Sequence edits in a minibinder against the ACT domain-containing protein ACR

The starting design was a 72-residue minibinder that laid its first strand along a strand of the target, the ACT domain-containing protein ACR from malvids, and set its second helix against a neighbouring, largely hydrophobic surface. All structures and binding outcomes described here were computed, not measured.

Target sequence, possibly a single domain: MYAYFCCRVVIDNNACEDATVIQVDSVNKHGILLEVVQVLTDMNLTITKAYISFDGGWFMVVYNVVDNDGNKIRDKEVMDYIQSES

Starting binder sequence: PSMEFEVDAKTGKVRLELEADSGRRVIPVNIKGFSKAERRRLGERIRRIAAELDPELVPGAELVLATLVNLN

The predicted pose of the binder on its target:
């Protein structure tokens, strides 16, 4: 059970005209939601909207995220970093 | 339970909606001109509201607190 942590991250630049949409599905465990916020903050990205749903020890969150100019994330390396660090 | 959080950095308008079996709360607030300490106090109030509505929402309220404190 504990050999591989189950956390799924999907980044979608086509779902919203004004923002990059990031969906995270994970076990609801100490600080995971905050870790995502920290990664986004370290990359100078801003959460403009979040929807969070909890289901008996799991969560799903959908973030709308923009860069410092208010635009979608276009840098492939930034998106790859978010995915790998999540 | 669920929650939805939205912030417009240009206007400072924030809207938080919390929904649980026990009820629903909508918290609209404008944070334009808020200091970091004022944003932290707002986030702590939100965490108390979330805990009263459904303790399962508390991690989401902590996400909101971190987001408010980290806004520029």
């Amino acid at each position: 059970m504990y050999a591989y942590f189950c956390c799924r991250v999907v980044i979608d630049n086509n779902a919203c005209e004004d923002a990059t949409v990031i969906q995270v599905d994970s076990v609801n465990k100490h600080g995971i939601l905050l870790e995502v916020v920290q990664v986004l903050t370290d990359m100078n990205l801003t959460i403009t909207k979040a929807y969070i749903s909890f289901d008996g020890g799991w969560f799903m969150v959908v973030y709308n995220v923009v860069d410092n100019d208010g635009n979608k994330i276009r840098d492939k390396e930034v998106m790859d970093y978010i995915q790998s660090e999540s | 339970p669920s929650m939805e959080f939205e912030v417009d950095a240009k206007t400072g308008k924030v809207r938080l909606e919390l929904e649980a079996d026990s009820g629903r709360r909508v918290i609209p607030v404008n944070i334009k001109g808020f200091s970091k300490a004022e944003r932290r106090r707002l986030g702590e109030r939100i965490r108390r509201i979330a805990a009263e509505l459904d303790p399962e929402l508390v991690p989401g309220a902590e996400l909101v607190l971190a987001t408010l404190v980290n806004l520029n």

Binder residues P1, M3, F5 and V7 formed backbone hydrogen bonds with target F54, I52, A50 and T48, respectively, and binder E4 made a salt bridge with target K49. From the second helix, E56, L57 and P59 gathered around target F54, while L63 rested against target L33, V37 and Y63. Each step edited the parent sequence, meaning the best binder up to that point, and was compared with it.

Step 1, P to W at position 59, left predicted binding about the same. The tryptophan kept this helix position's contact with target F54 and also reached target H30, but the added aromatic surface brought no evident benefit, and the edit was dropped.

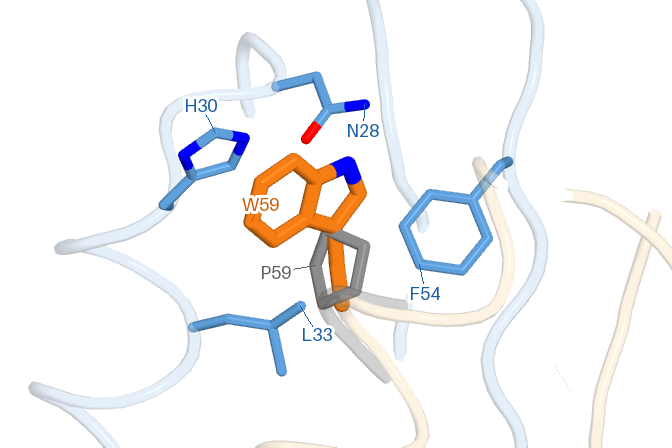
P to W at position 59, with the old side chain gray, the new one orange, and target N28, H30, L33 and F54 blue. In every panel, a dashed line is a polar contact in that particular model; the discussion ignores those that don't recur across predictions.

Step 2 combined M to Q at position 3, E to D at position 6 and E to L at position 62, and was predicted to impair binding. The edited residues kept similar contacts, although binder P59 left target F54. Placing a polar amide against hydrophobic target I52 may have been costly, but the glutamine was not tested alone.

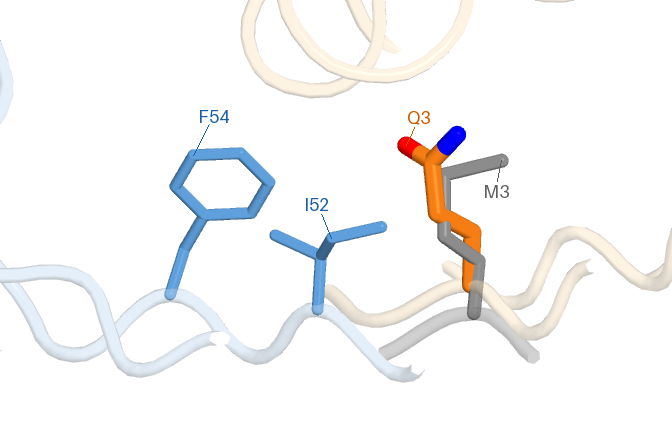
M to Q at position 3, beside target I52 and F54.

Step 3 made three edits, P to Y at position 1, E to Q at position 4 and N to Y at position 70, for a large predicted loss. Binder Y70 spread across target L34, V37, Q38 and T41, but the pose shifted. The salt bridge to target K49 disappeared, and binder E56 and L57 came away from target F54. These losses plausibly outweighed the new packing.

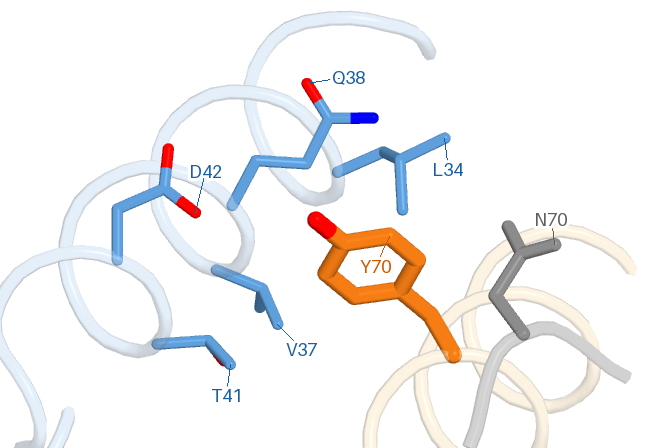
N to Y at position 70 near target L34, V37, Q38 and T41, with the old binder laid onto the new pose.

In step 4, E to R at position 6 and L to R at position 71 made little difference to predicted binding. Binder R6 put a positive charge beside target K49, and binder E4 lost its salt bridge, suggesting that this ion pair was not essential. Binder R71 only grazed target T46 and I47. Neither edit was kept.

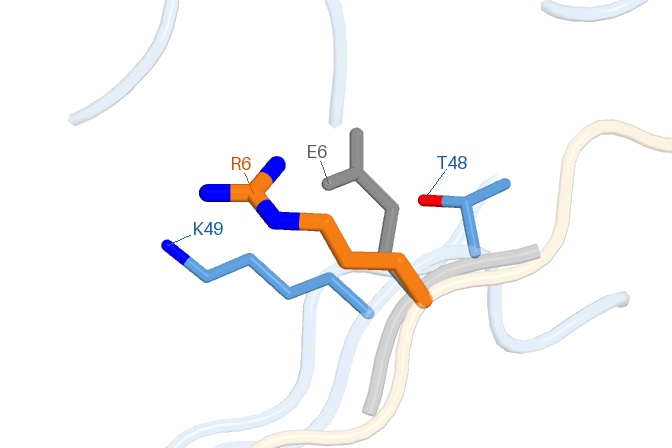
E to R at position 6, beside target T48 and K49.

Step 5, F to P at position 5, was predicted to destabilize the complex severely. The variant could not be placed reliably, so its contacts are unknown. Binder F5 had paired with target A50 through the backbone, and proline, which lacks an amide hydrogen and fits strands poorly, probably disrupted that pairing.

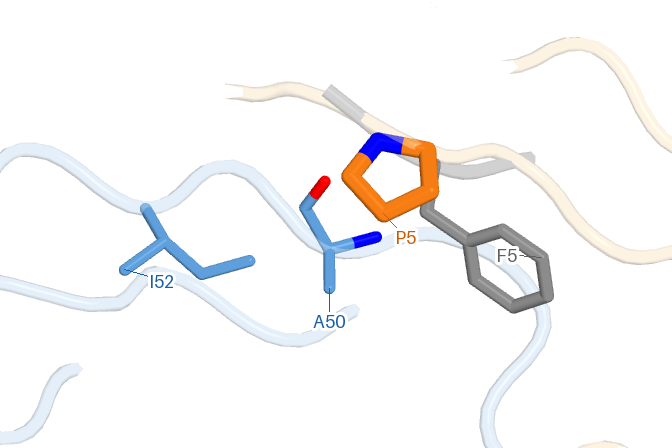
F to P at position 5 near target A50 and I52, with the variant laid onto the earlier design's pose.

Step 6, R to L at position 47, had no appreciable effect on predicted binding and was set aside. Neither side chain at this site in the binder's first helix made lasting contact with the target.

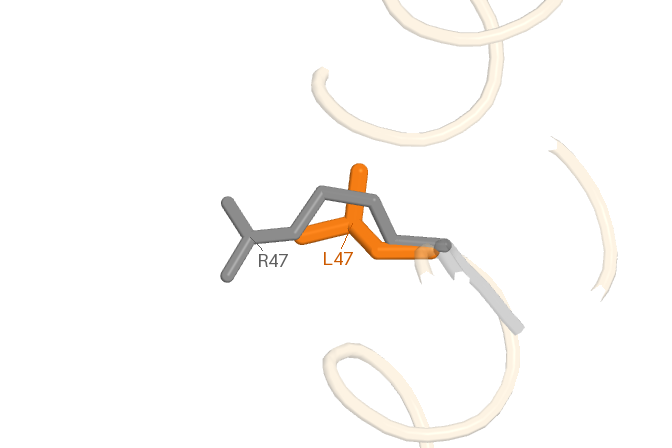
R to L at position 47, with no target residue close enough to draw.

Step 7 introduced S to T at position 2, E to V at position 56 and E to M at position 62, and predicted binding stayed level. Binder T2 still lay against target Y51 and S53. The valine gave up a hydrogen bond to the backbone of target G56, while the methionine gained packing against target L34, possibly an even trade.

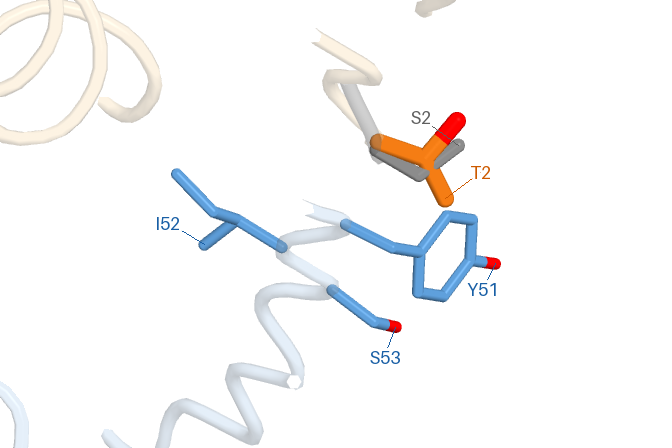
S to T at position 2, beside target Y51, I52 and S53.

Step 8, E to K at position 62, was predicted to be roughly neutral. The glutamate had only brushed target L34, whereas the lysine formed a hydrogen bond with target H30. Such bonds compete with water and may add little. The starting design remained the parent sequence.

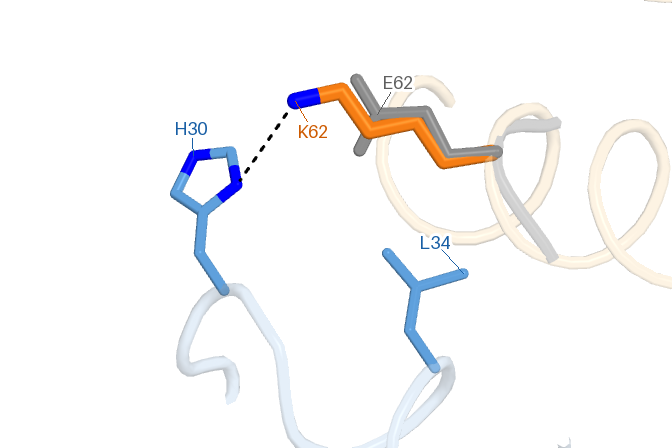
E to K at position 62, near target H30 and L34.

Step 9, L to V at position 63, was predicted to improve binding. The valine kept contact with target L33 and V37 and exchanged target Y63 for I52, while binder E62 settled against target L34. The shorter hydrophobic side chain may have let the helix sit more snugly in this pose. This variant became the parent sequence.

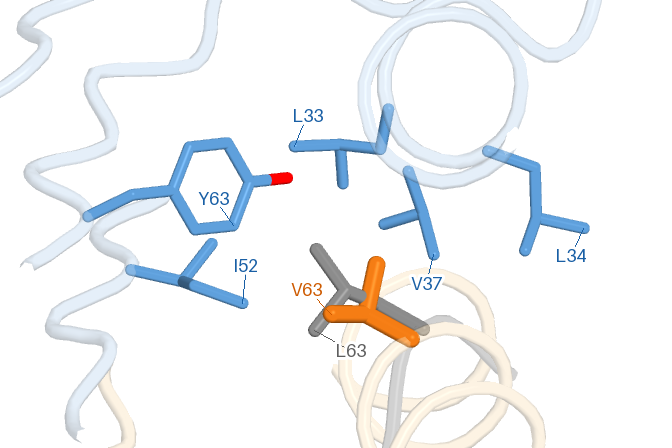
L to V at position 63, among target L33, L34, V37, I52 and Y63.

With F to G at position 5 and E to K at position 6, the step 10 variant was predicted to bind worse. The backbone bond to target A50 survived, but glycine makes a strand more flexible, and binder K6 sat near the like charge of target K49. Since arginine had been tolerated at position 6, the glycine is the likelier cause, though it was not isolated.

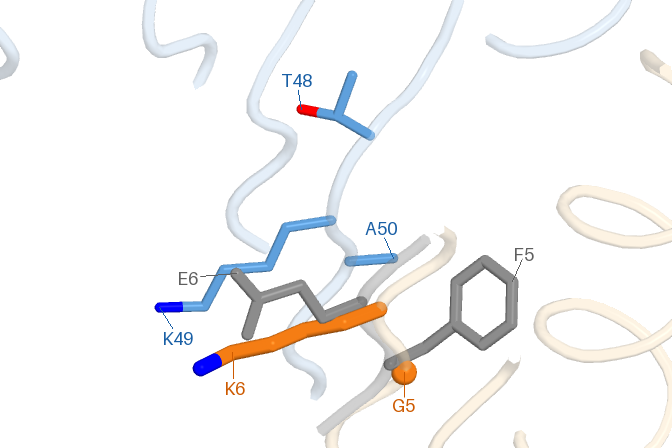
F to G at position 5 and E to K at position 6, opposite target T48, K49 and A50.

Step 11, M to I at position 3, left predicted binding essentially unchanged and was not retained. The isoleucine lost the packing against target I52 but preserved the backbone bond to it, which may have been enough in this pose.

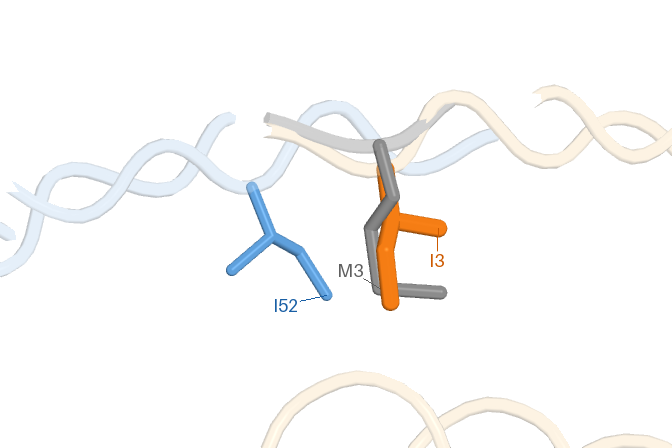
M to I at position 3, beside target I52.

Step 12 brought together E to R at position 4, G to P at position 60 and V to L at position 63, and was predicted to boost binding. The pose shifted and the strand pairing slid by two residues, so that binder M3 now bonded with target F54 and binder F5 with target I52. Binder R4 made only glancing contacts, without the salt bridge to target K49.

In the helix, the proline packed against target F54 and F59, where glycine had offered little surface, and the restored leucine met target L33, I52 and F59. Fuller coverage of this hydrophobic patch may explain the result, and the preferred size at position 63 may depend on the pose. No single edit can be credited, and all three were carried forward.

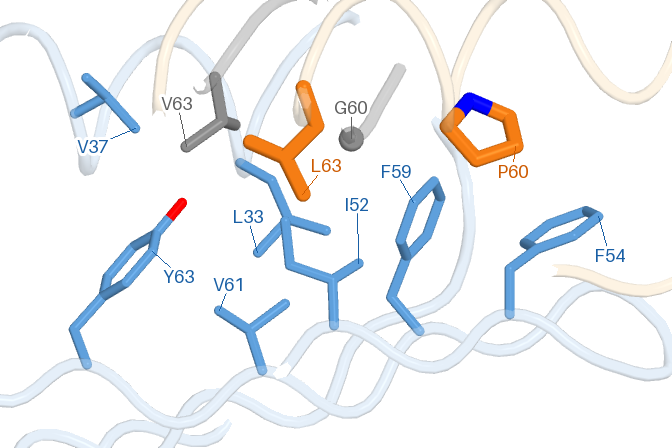
V to L at position 63 and G to P at position 60, near target L33, I52, F54 and F59.

In step 13, A to F at position 9, E to D at position 62 and A to L at position 66 were predicted to diminish binding sharply. The phenylalanine added contact with target I47 and the leucine with target L33 and L34, while the aspartate held no stable contact. The pose moved, and binder M3 and V7 lost their packing against target I52 and A50. The bulkier replacements for alanine may have pushed the binder out of place.

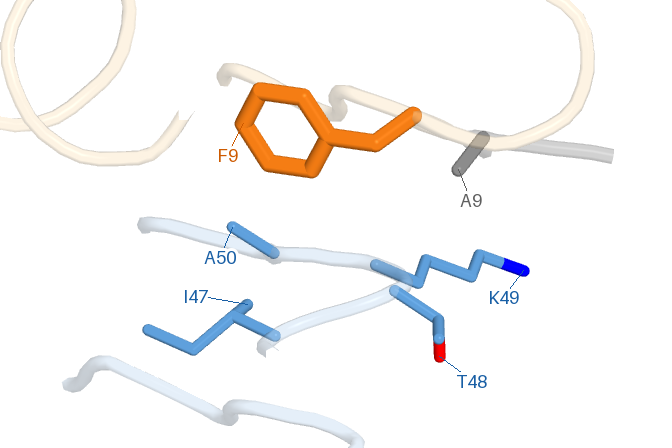
A to F at position 9, beside target I47, T48, K49 and A50.

Step 14, P to G at position 59 with L to R at position 71, was predicted to stabilize the complex. The glycine gave up contact with target N28, and the arginine lay against target T46 instead of I47. Binder N70 gained hydrogen bonds to the backbone of target L45 and I47, and binder E62 gained one to target H30, although binder N72 lost contacts. The benefit may thus have come indirectly, through neighbouring residues. Both edits entered the parent sequence.

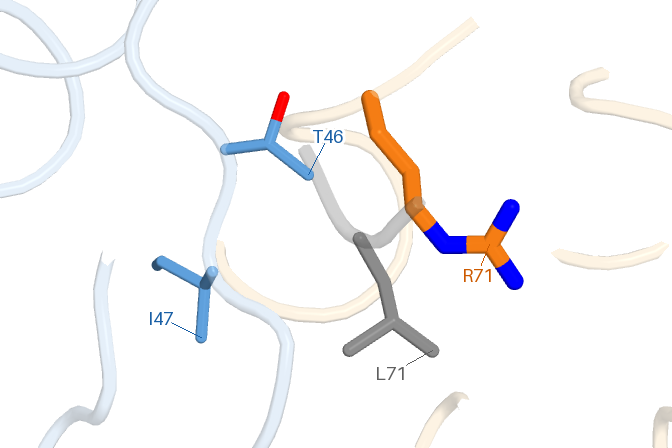
L to R at position 71 near target T46 and I47, with the old binder laid onto the new pose.

Step 15 combined R to K at position 4, F to M at position 5 and L to H at position 63, and was predicted to impair binding greatly. The first two kept similar contacts. The histidine formed hydrogen bonds with target Y63 and the backbone of target L33 but lost target F59, and binder M3 and V7 lost their packing. A polar ring probably suited this hydrophobic site poorly, although the other edits may have contributed.

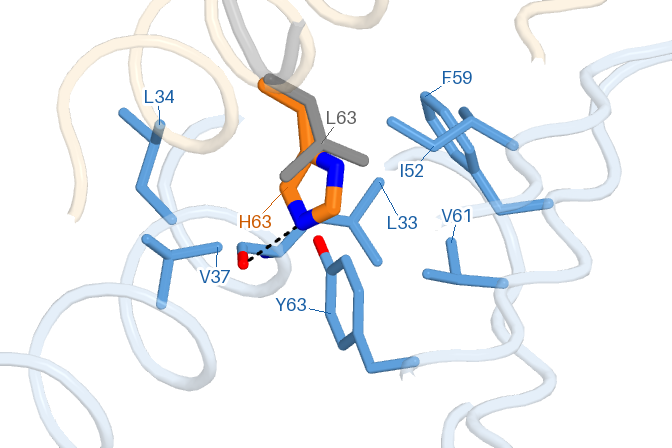
L to H at position 63, among target L33, L34, I52, F59 and Y63.

Step 16, E to D at position 56 and E to D at position 62, produced no clear change in predicted binding and was not kept. The shorter side chains loosened the contact with target F54 and lost the hydrogen bond to target H30, respectively, suggesting that both interactions were peripheral.

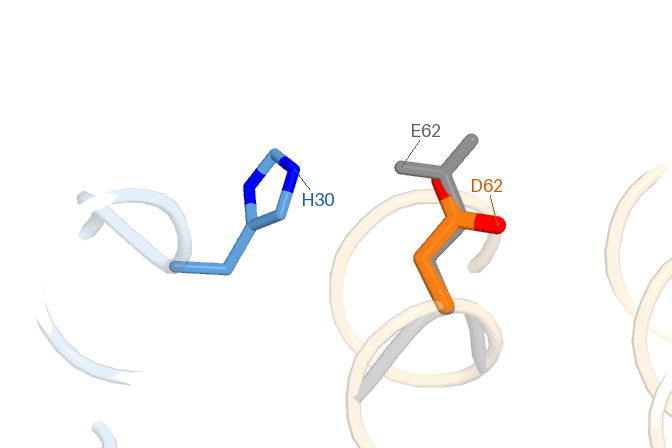
E to D at position 62, near target H30.

After M to L at position 3, E to Y at position 6 and R to L at position 71, the step 17 variant was predicted to bind worse. Binder L3 kept its backbone bond but no longer packed against target I52. The tyrosine met target K49 in place of Y51, and binder L71 returned to target I47. Any of these changes could have been responsible.

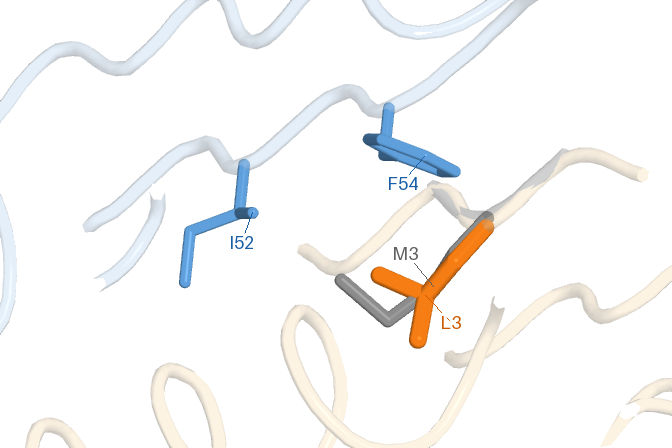
M to L at position 3, beside target I52 and F54.

Step 18, comprising R to Q at position 4, A to M at position 9 and R to E at position 71, gave a predicted loss. Contacts at positions 4 and 9 hardly changed, while the glutamate lost the arginine's hold on target T46. That difference may have mattered, but the contacts do not settle the cause.

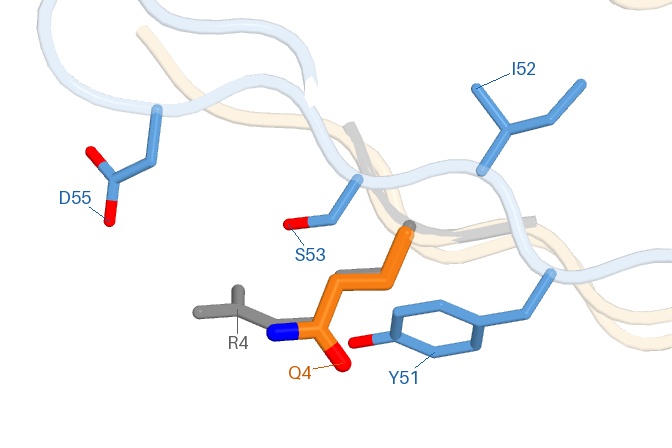
R to Q at position 4, near target Y51, I52, S53 and D55.

The best design overall came from step 14 and was predicted to bind far better than the start, with a confidently modelled interface. It carried E to R at position 4, P to G at position 59, G to P at position 60 and L to R at position 71.

Final binder sequence: PSMRFEVDAKTGKVRLELEADSGRRVIPVNIKGFSKAERRRLGERIRRIAAELDPELVGPAELVLATLVNRN

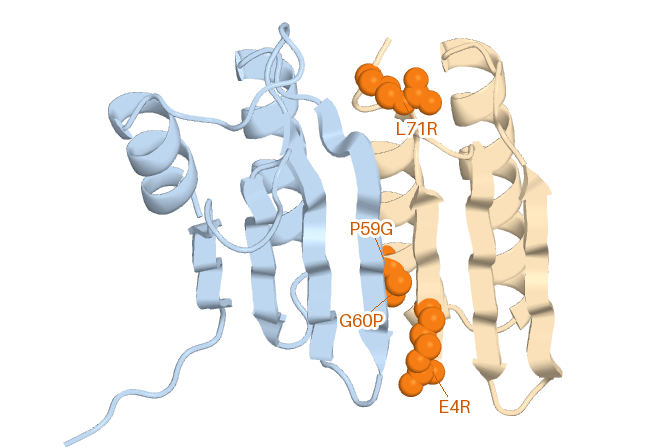
The final complex, with the target pale blue, the binder pale orange and side chains that differ from the start as orange spheres.

Against this target, the predictions favor unbroken backbone pairing from binder M3, F5, V7 and A9 to target F54, I52, A50 and T48, with hydrophobic side chains at positions 3, 5 and 7 covering target I52 and A50. They also favor a nonpolar helix face, with binder P60 against target F54 and F59, an aliphatic residue at position 63 against target L33 and I52, and a small one at position 66 beside target V37. In the binder's terminal loop, the preferred design used N70 for hydrogen bonds to the target backbone and R71 for contact with target T46. Binder positions 47, 56 and 62 were tolerant, and the salt bridge to target K49 appeared dispensable.

The predictions weigh most clearly against proline at position 5. With less certainty, because the edits came in groups, they also disfavor glycine there, polar residues at positions 3 and 63, glutamate at position 71, and bulky residues at positions 9, 66 and 70, where new contacts came at the expense of packing along the strand.